Biochemist: A tyrosine on a strand, flanked by two arginines, marks this site on a thioredoxin family protein from a Thermoleophilia bacterium. The binder is a nanobody, numbered sequentially rather than by an antibody scheme.

The target is: MTSLAPTHTSAPTHTSTETRTATPLLLLFGSKTSGQARRLDGFVAHVVQRRHNHGTFRYRIVDIEDRPDLFDRFHVTDVPTLLVIDDGRVQGRLVGFHQPKAVEELLTPWLH

The starting nanobody is: EVQLVESGGGLVQAGGSLRLSCVASGILFQLNNNAWYRQPPGNERDWVATISKLIEIKADSVKGRFTVSRDNAKNTLYLQMNSLEPEDTATYYCWDDYSLIWGQGTLVTVSS

Computed backbone of the complex, before any changes:
């Protein structure tokens, strides 16, 4: 079973009854030795807990020492970097450390 | 199939301690971020604590009293609860933020 989101090629005009969208995925590209990555992880955790958003995103952390191949695959050169993946595509990207407001702004299209 | 099974709840006097466990099957906790939530009687489910590869963070109301941890070899999430207060009475739920699955909960009752 795959969790692929529907493509944009056929669905946008008829979204309410025929289209199922996969839950968006947050990927935090980080490092165990980065204080900035730890802080950004905490900001994501707090943003998604408000207003019953705990189920709005799937969330995973990609550590550079564990999966350098994923850094290459997603063209991530900075730690931390937060990606929003929806419909099988990167729909948002926050490069580097940012305060909670920037995290919230990135996620706003999906937040309740 | 993903399942999360909580245990360790019970009746305890104020000032006491309990350790809750959540055993996962169908996923590996070490790949994901995990949380404890609690639902006091007649109230909504509230966030308690989160653990990831990078951080442990806790709600202000439990800081200094509760610790979240995991044992990757046993695929088990823990909540160590110390200095329990009657306000900690709730059903405690295990959460995995990648599979988006809840456990069935374990009841903690703190008597005065």
């Amino acid at each position: 079973m795959t969790s692929l989101a529907p493509t944009h090629t056929s669905a946008p005009t008829h979204t309410s009854t025929e289209t199922r969208t996969a839950t968006p995925l947050l990927l935090l590209f980080g490092s165990k030795t980065s204080g900035q990555a730890r802080r950004l992880d905490g900001f994501v955790a707090h943003v998604v807990q408000r207003r019953h958003n705990h189920g709005t995103f799937r969330y995973r952390i990609v550590d550079i020492e564990d999966r350098p191949d994923l850094f290459d695959r997603f063209h991530v050169t900075d730690v931390p970097t937060l990606l929003v993946i929806d419909d099988g595509r990167v729909q948002g990207r926050l490069v580097g450390f940012h305060q909670p407001k920037a995290v919230e702004e990135l996620l706003t299209p999906w937040l309740h | 199939e993903v399942q999360l099974v909580e245990s360790g709840g019970g009746l305890v006097q104020a000032g006491g301690s309990l350790r809750l466990s959540c055993v996962a099957s169908g996923i590996l906790f070490q790949l994901n971020n995990n949380a404890w939530y609690r639902q006091p009687p007649g109230n909504e489910r509230d966030w308690v604590a989160t653990i990831s590869k990078l951080i442990e963070i806790k709600a202000d109301s439990v800081k200094g009293r509760f610790t979240v941890s995991r044992d990757n070899a046993k695929n088990t999430l823990y909540l160590q609860m110390n200095s329990l207060e009657p306000e900690d009475t709730a059903t405690y739920y295990c959460w995995d933020d990648y599979s988006l699955i809840w456990g069935q909960g374990t009841l903690v009752t703190v008597s005065s």

Structural biologist: That tyrosine is the target's Y59, between R58 and R60, and the nanobody's CDR1 and CDR3 lie against this strand. CDR2 meets the helix bearing the target's R38 and D41, while framework residues reach its H54 loop. Every structure and binding change we discuss is a computer prediction, not an observation.

Biochemist: What does the nanobody change D97A do, in CDR3?

Structural biologist: It is predicted to be helpful. Alanine gives up the aspartate's packing on target Y59 but keeps their backbone-to-backbone hydrogen bond, which needs no side chain. Shedding a charge that is costly to bury may explain the gain. This mutant becomes the parent sequence, against which we compare until another improves on it.

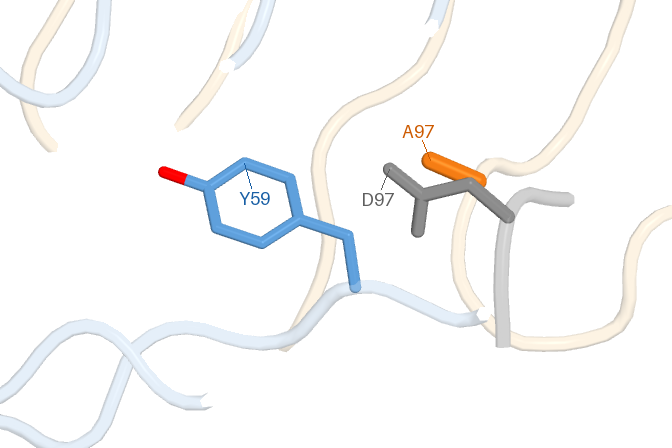
D97A beside target Y59, with the old side chain gray, the new one orange and the target's residues blue. Only one of the repeated predictions is pictured each time, with dashes for its possible hydrogen bonds; the text goes by what most predictions agree on, which may be fewer bonds.

Biochemist: How about N33H, K53R and Y98R together, one in each CDR?

Structural biologist: That mutant is predicted to bind far worse, with no reliable pose. In the parent, N33 hydrogen-bonds to target D41, K53 forms a salt bridge with target D66, and Y98 rests on target L25, R58 and R60. An arginine beside those arginines might be repelled, but no single change can be blamed.

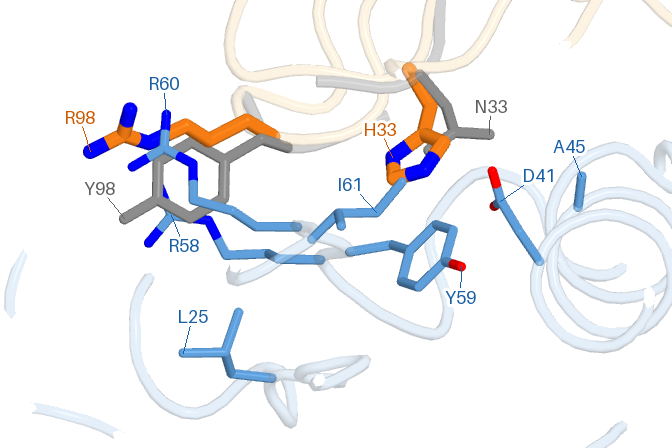
N33H and Y98R laid onto the parent's pose, near target D41, R58, Y59 and R60.

Biochemist: And L31Q, S52M and W95T?

Structural biologist: The combination is predicted to be very harmful, and the model cannot place it dependably. It alters L31, which touches target R60, removes the hydroxyl of S52 that bonds to target D41, and takes the ring of W95 off target V48 and H54. Any of these could matter.

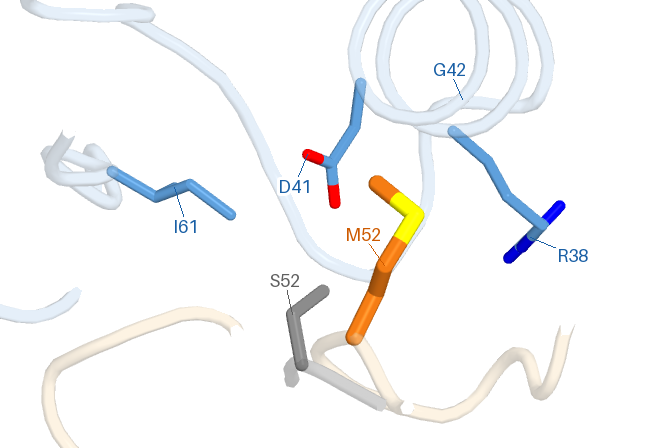
S52M laid onto the parent's pose, near target R38, D41, G42 and I61.

Biochemist: What about W95D alone, in CDR3?

Structural biologist: Much worse binding is predicted, without a trustworthy pose. Tryptophan offers a broad, largely nonpolar face to target V48 and H54. A short, charged aspartate probably cannot cover that patch.

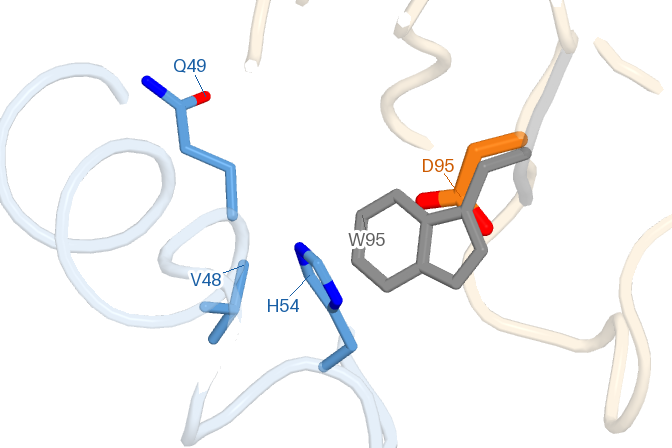
W95D laid onto the parent's pose, with target V48, Q49 and H54.

Biochemist: Suppose CDR3 takes W95N, A97E and Y98Q.

Structural biologist: It is predicted to bind far worse, and no convincing complex emerges. The aromatic rings that cover the target's H54 loop and the R58 to R60 stretch both give way to amides, and a charge returns beside target Y59. Lost packing is a plausible cause, though the effects are entangled.

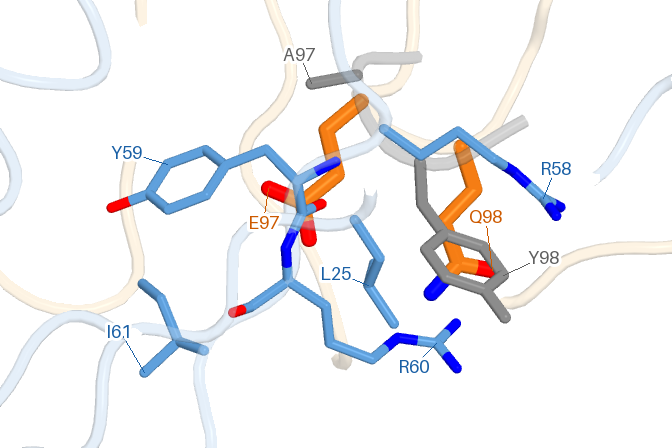
Y98Q and A97E laid onto the parent's pose, near target L25, R58, Y59 and R60.

Biochemist: What happens with I55E in CDR2?

Structural biologist: The change is predicted to be very harmful. Isoleucine lies on the target helix across R38, D41 and G42, whereas glutamate touches only R38. Its charge may sit badly so near D41. The salt bridge from framework E44 to target R51 also disappears.

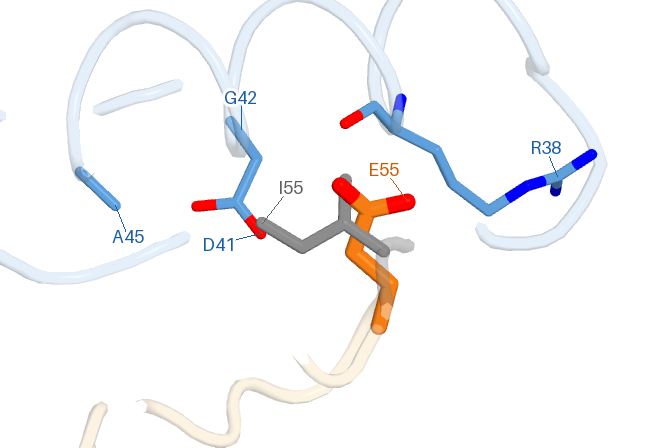
I55E with target R38, D41, G42 and A45.

Biochemist: And A97L?

Structural biologist: This mutant is predicted to bind much worse, with no credible pose. Alanine holds its backbone against target Y59, and leucine's branched side chain may fit awkwardly there in this arrangement. Without a pose, that remains a guess.

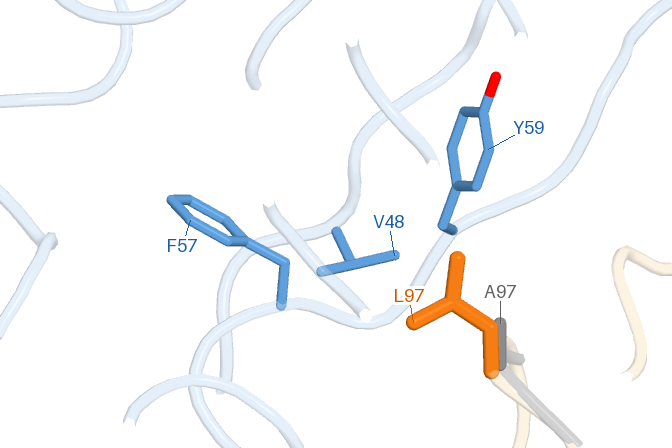
A97L laid onto the parent's pose, with target V48, F57 and Y59.

Biochemist: How does I55M fare?

Structural biologist: It is predicted to bind worse. Methionine keeps target R38 and D41 but leaves G42, which the nanobody's I57 now touches. Framework links to target R51 and Q49 are lost too. Being hydrophobic seems insufficient here, and isoleucine's compact shape may matter.

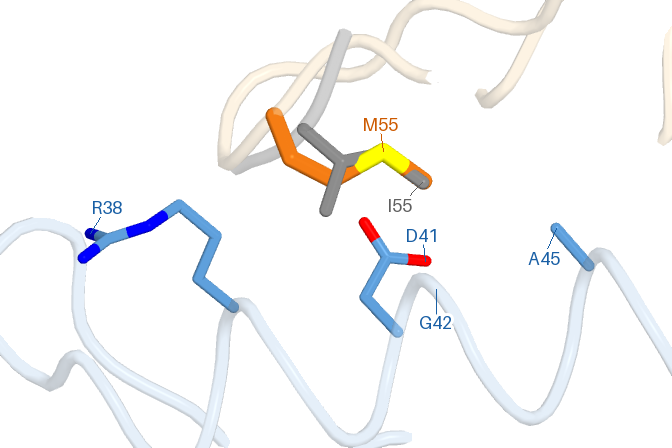
I55M with target R38, D41, G42 and A45.

Biochemist: What of N33L, in CDR1?

Structural biologist: Better binding is predicted. Asparagine hydrogen-bonds to target D41 and touches Y59; leucine gives up that bond and nestles against both A45 and Y59. A nonpolar side chain seems to suit this space between helix and strand. The nanobody's N32 also switches its hydrogen bond from target R60 to the I61 backbone. The parent sequence now carries D97A and N33L.

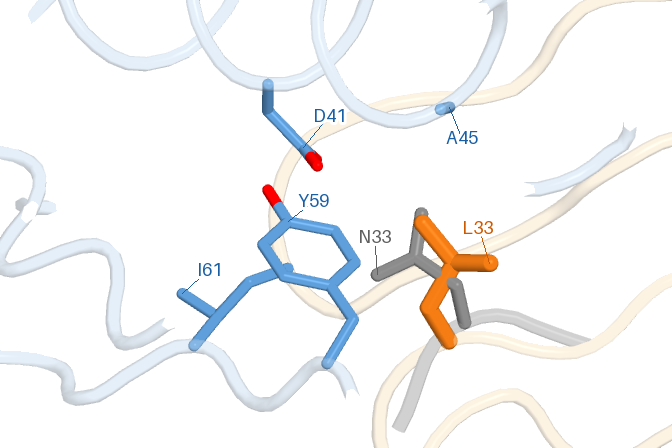
N33L with target D41, A45, Y59 and I61.

Biochemist: And next door, N32Y?

Structural biologist: That is predicted to be very harmful, leaving the pose unresolved. The asparagine fits against target R60 and I61 and bonds to the I61 backbone. A bulky ring probably cannot reproduce that close polar contact.

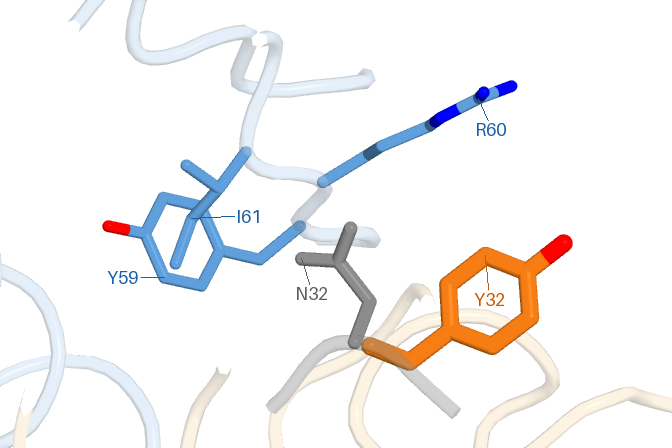
N32Y with target Y59, R60 and I61.

Biochemist: What do L54T, W95Q and Y98H do together?

Structural biologist: The mutant is predicted to bind worse, and it docks differently. The parent's L54 sits among target K32, A37, R38, D41 and I61, but threonine instead hydrogen-bonds to target D72. Neither Q95 nor H98 keeps a consistent hold on the target. Shrinking these large side chains together may leave too little to anchor the original pose.

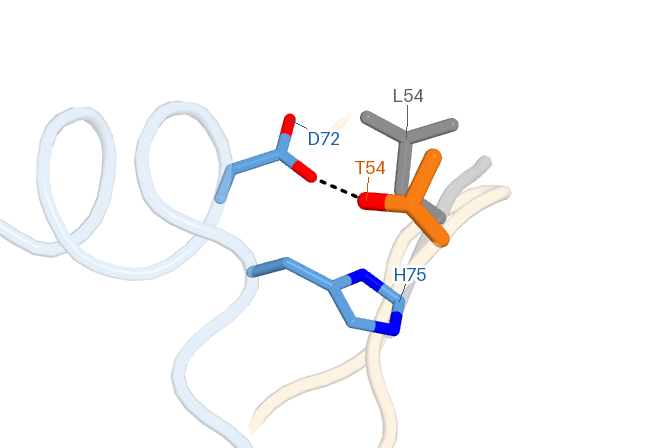
L54T near target D72 and H75, with the parent laid onto the new pose.

Biochemist: How about S52D, in CDR2?

Structural biologist: Far worse binding is predicted, and no pose can be trusted. Serine's hydroxyl hydrogen-bonds to target D41. Aspartate would put one carboxylate against another, probably exchanging that bond for repulsion.

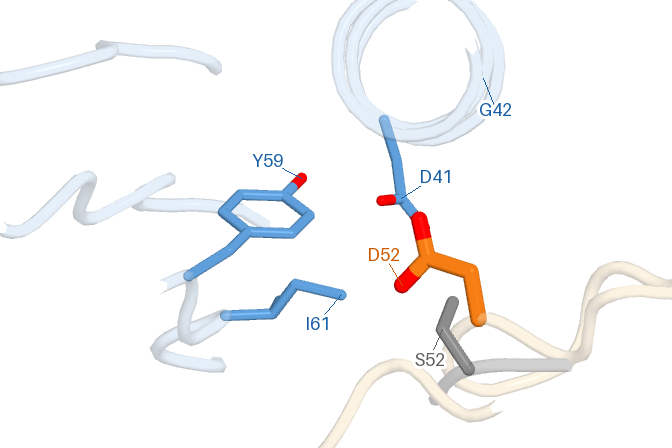
S52D laid onto the parent's pose, with target D41, G42, Y59 and I61.

Biochemist: What about L31G, K53L and L54F?

Structural biologist: Together they are predicted to be helpful. Where L31 has no lasting contact, glycine makes a backbone-to-backbone hydrogen bond with target I61. L53 trades lysine's salt bridge to target D66 for packing on K32, I61 and D63. F54 keeps the leucine's partners and extends to target L28, G30 and S31, apparently filling that pocket more fully. The nanobody's Q30 and N32 also pick up hydrogen bonds to target R60. We cannot apportion the credit, and all three changes join the parent sequence.

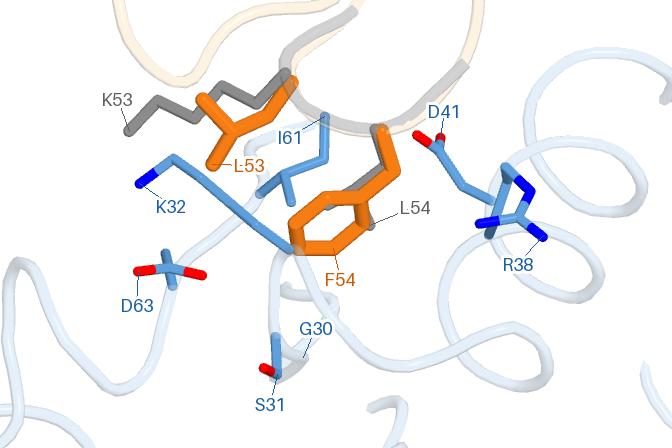
L54F and K53L with target G30, S31, K32, R38, D41, I61 and D63.

Biochemist: And F54N, A97Y and Y98Q?

Structural biologist: This mutant is predicted to bind worse, in a shifted pose. N54 has no stable contact in the phenylalanine's place, and Q98 only grazes the target's R58 to R60 stretch. Y97 keeps the backbone bond to target Y59 and reaches V48 and H54, so a large residue can fit at 97, at least after this shift. The lost rings may outweigh the added one.

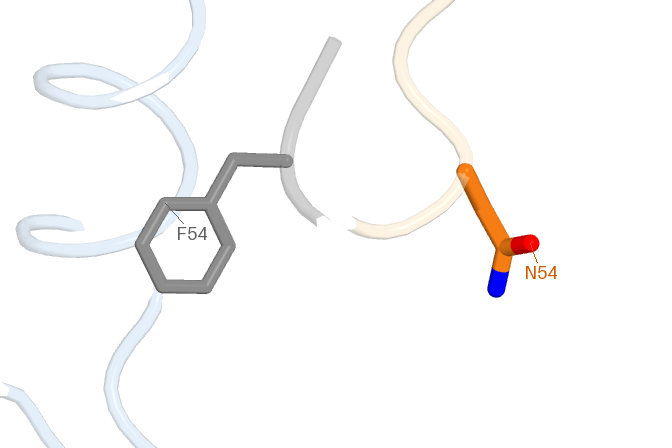
F54N with the parent laid onto the new pose and no target residue near enough to draw.

Biochemist: What does the nanobody's L28V do, in CDR1?

Structural biologist: It is predicted to be harmless, with no clear gain either. Leucine and valine both merely brush target R60, so trimming this peripheral side chain probably costs little. The parent sequence stays.

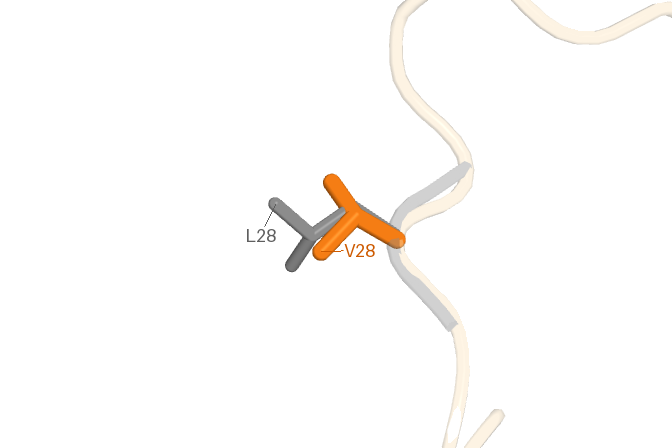
L28V, with no target residue near enough to draw.

Biochemist: How does I55Y compare?

Structural biologist: It is predicted to bind worse. Tyrosine touches target R38, D41 and G42 just as isoleucine does, so those contacts don't explain it. The ring may nudge its neighbors: the nanobody's F54 loses target L28, and its D46 loses a salt bridge to target R51.

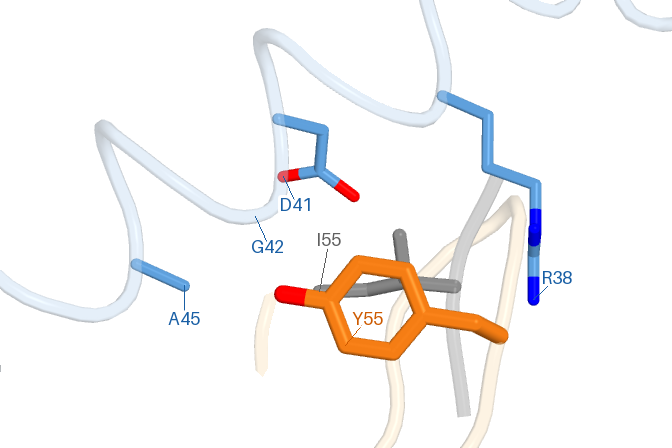
I55Y with target R38, D41, G42 and A45.

Biochemist: And L53E?

Structural biologist: Predicted binding is about the same. Glutamate replaces leucine's packing on target K32, I61 and D63 with a salt bridge to K32. That looks like an even trade, and the parent keeps leucine.

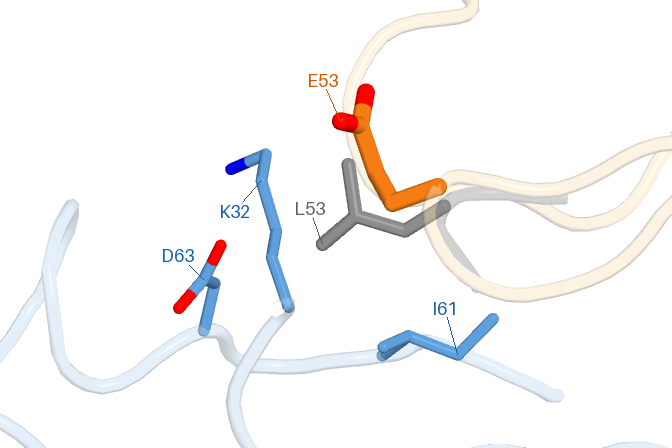
L53E with target K32, I61 and D63.

Biochemist: What about L33V?

Structural biologist: The change is predicted to be harmful. Valine still touches target Y59 and adds I61, but no longer reaches A45. The nanobody's Y98 also stops packing on that tyrosine. Leucine's extra length probably lets it bridge helix and strand.

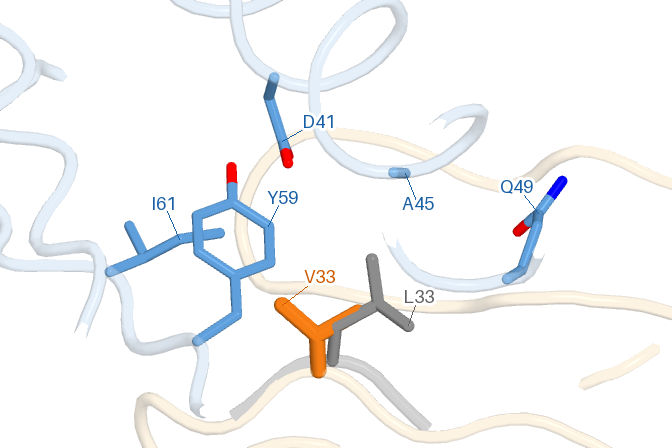
L33V with target D41, A45, Q49, Y59 and I61.

Biochemist: Which design comes out best overall?

Structural biologist: The one carrying L31G, N33L, K53L, L54F and D97A. It is predicted to bind far better than the start, with a confidently modelled interface.

Its sequence is: EVQLVESGGGLVQAGGSLRLSCVASGILFQGNLNAWYRQPPGNERDWVATISLFIEIKADSVKGRFTVSRDNAKNTLYLQMNSLEPEDTATYYCWDAYSLIWGQGTLVTVSS

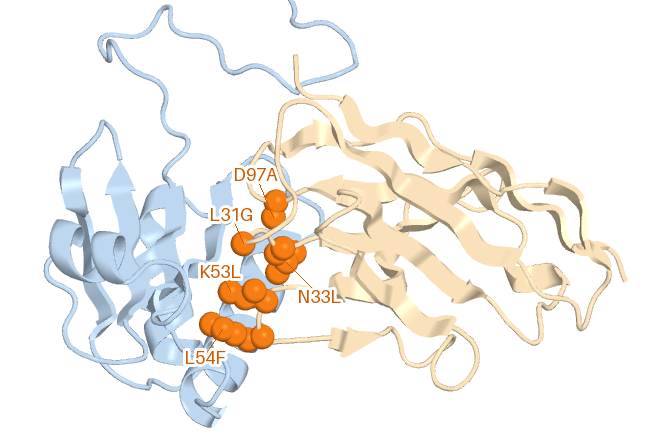
The whole final complex, with the target pale blue, the nanobody pale orange and side chains that differ from the start as orange spheres.

Biochemist: So what does this target want from a binder?

Structural biologist: The predictions favor backbone hydrogen bonds to its strand, from the nanobody's A97 to target Y59 and from G31 to target I61, surrounded by well-fitted packing. Leucine at 33 spans target A45 and Y59, isoleucine at 55 lies on the helix, and tryptophan at 95 covers target V48 and H54. F54 in the pocket by target K32 and Y98 over target R58 and R60 make broad contacts, though neither is changed in isolation. Small polar residues suit 32 and 52, bonding to target R60 and D41, while the framework holds target R51 and H54.

Position 53 accepts leucine or glutamate, and 28 leucine or valine. The predictions argue against acids at 52 and 55, near target D41, and against aspartate at 95 or 97. They also disfavor tyrosine at 32, valine at 33, methionine or tyrosine at 55, and leucine at 97.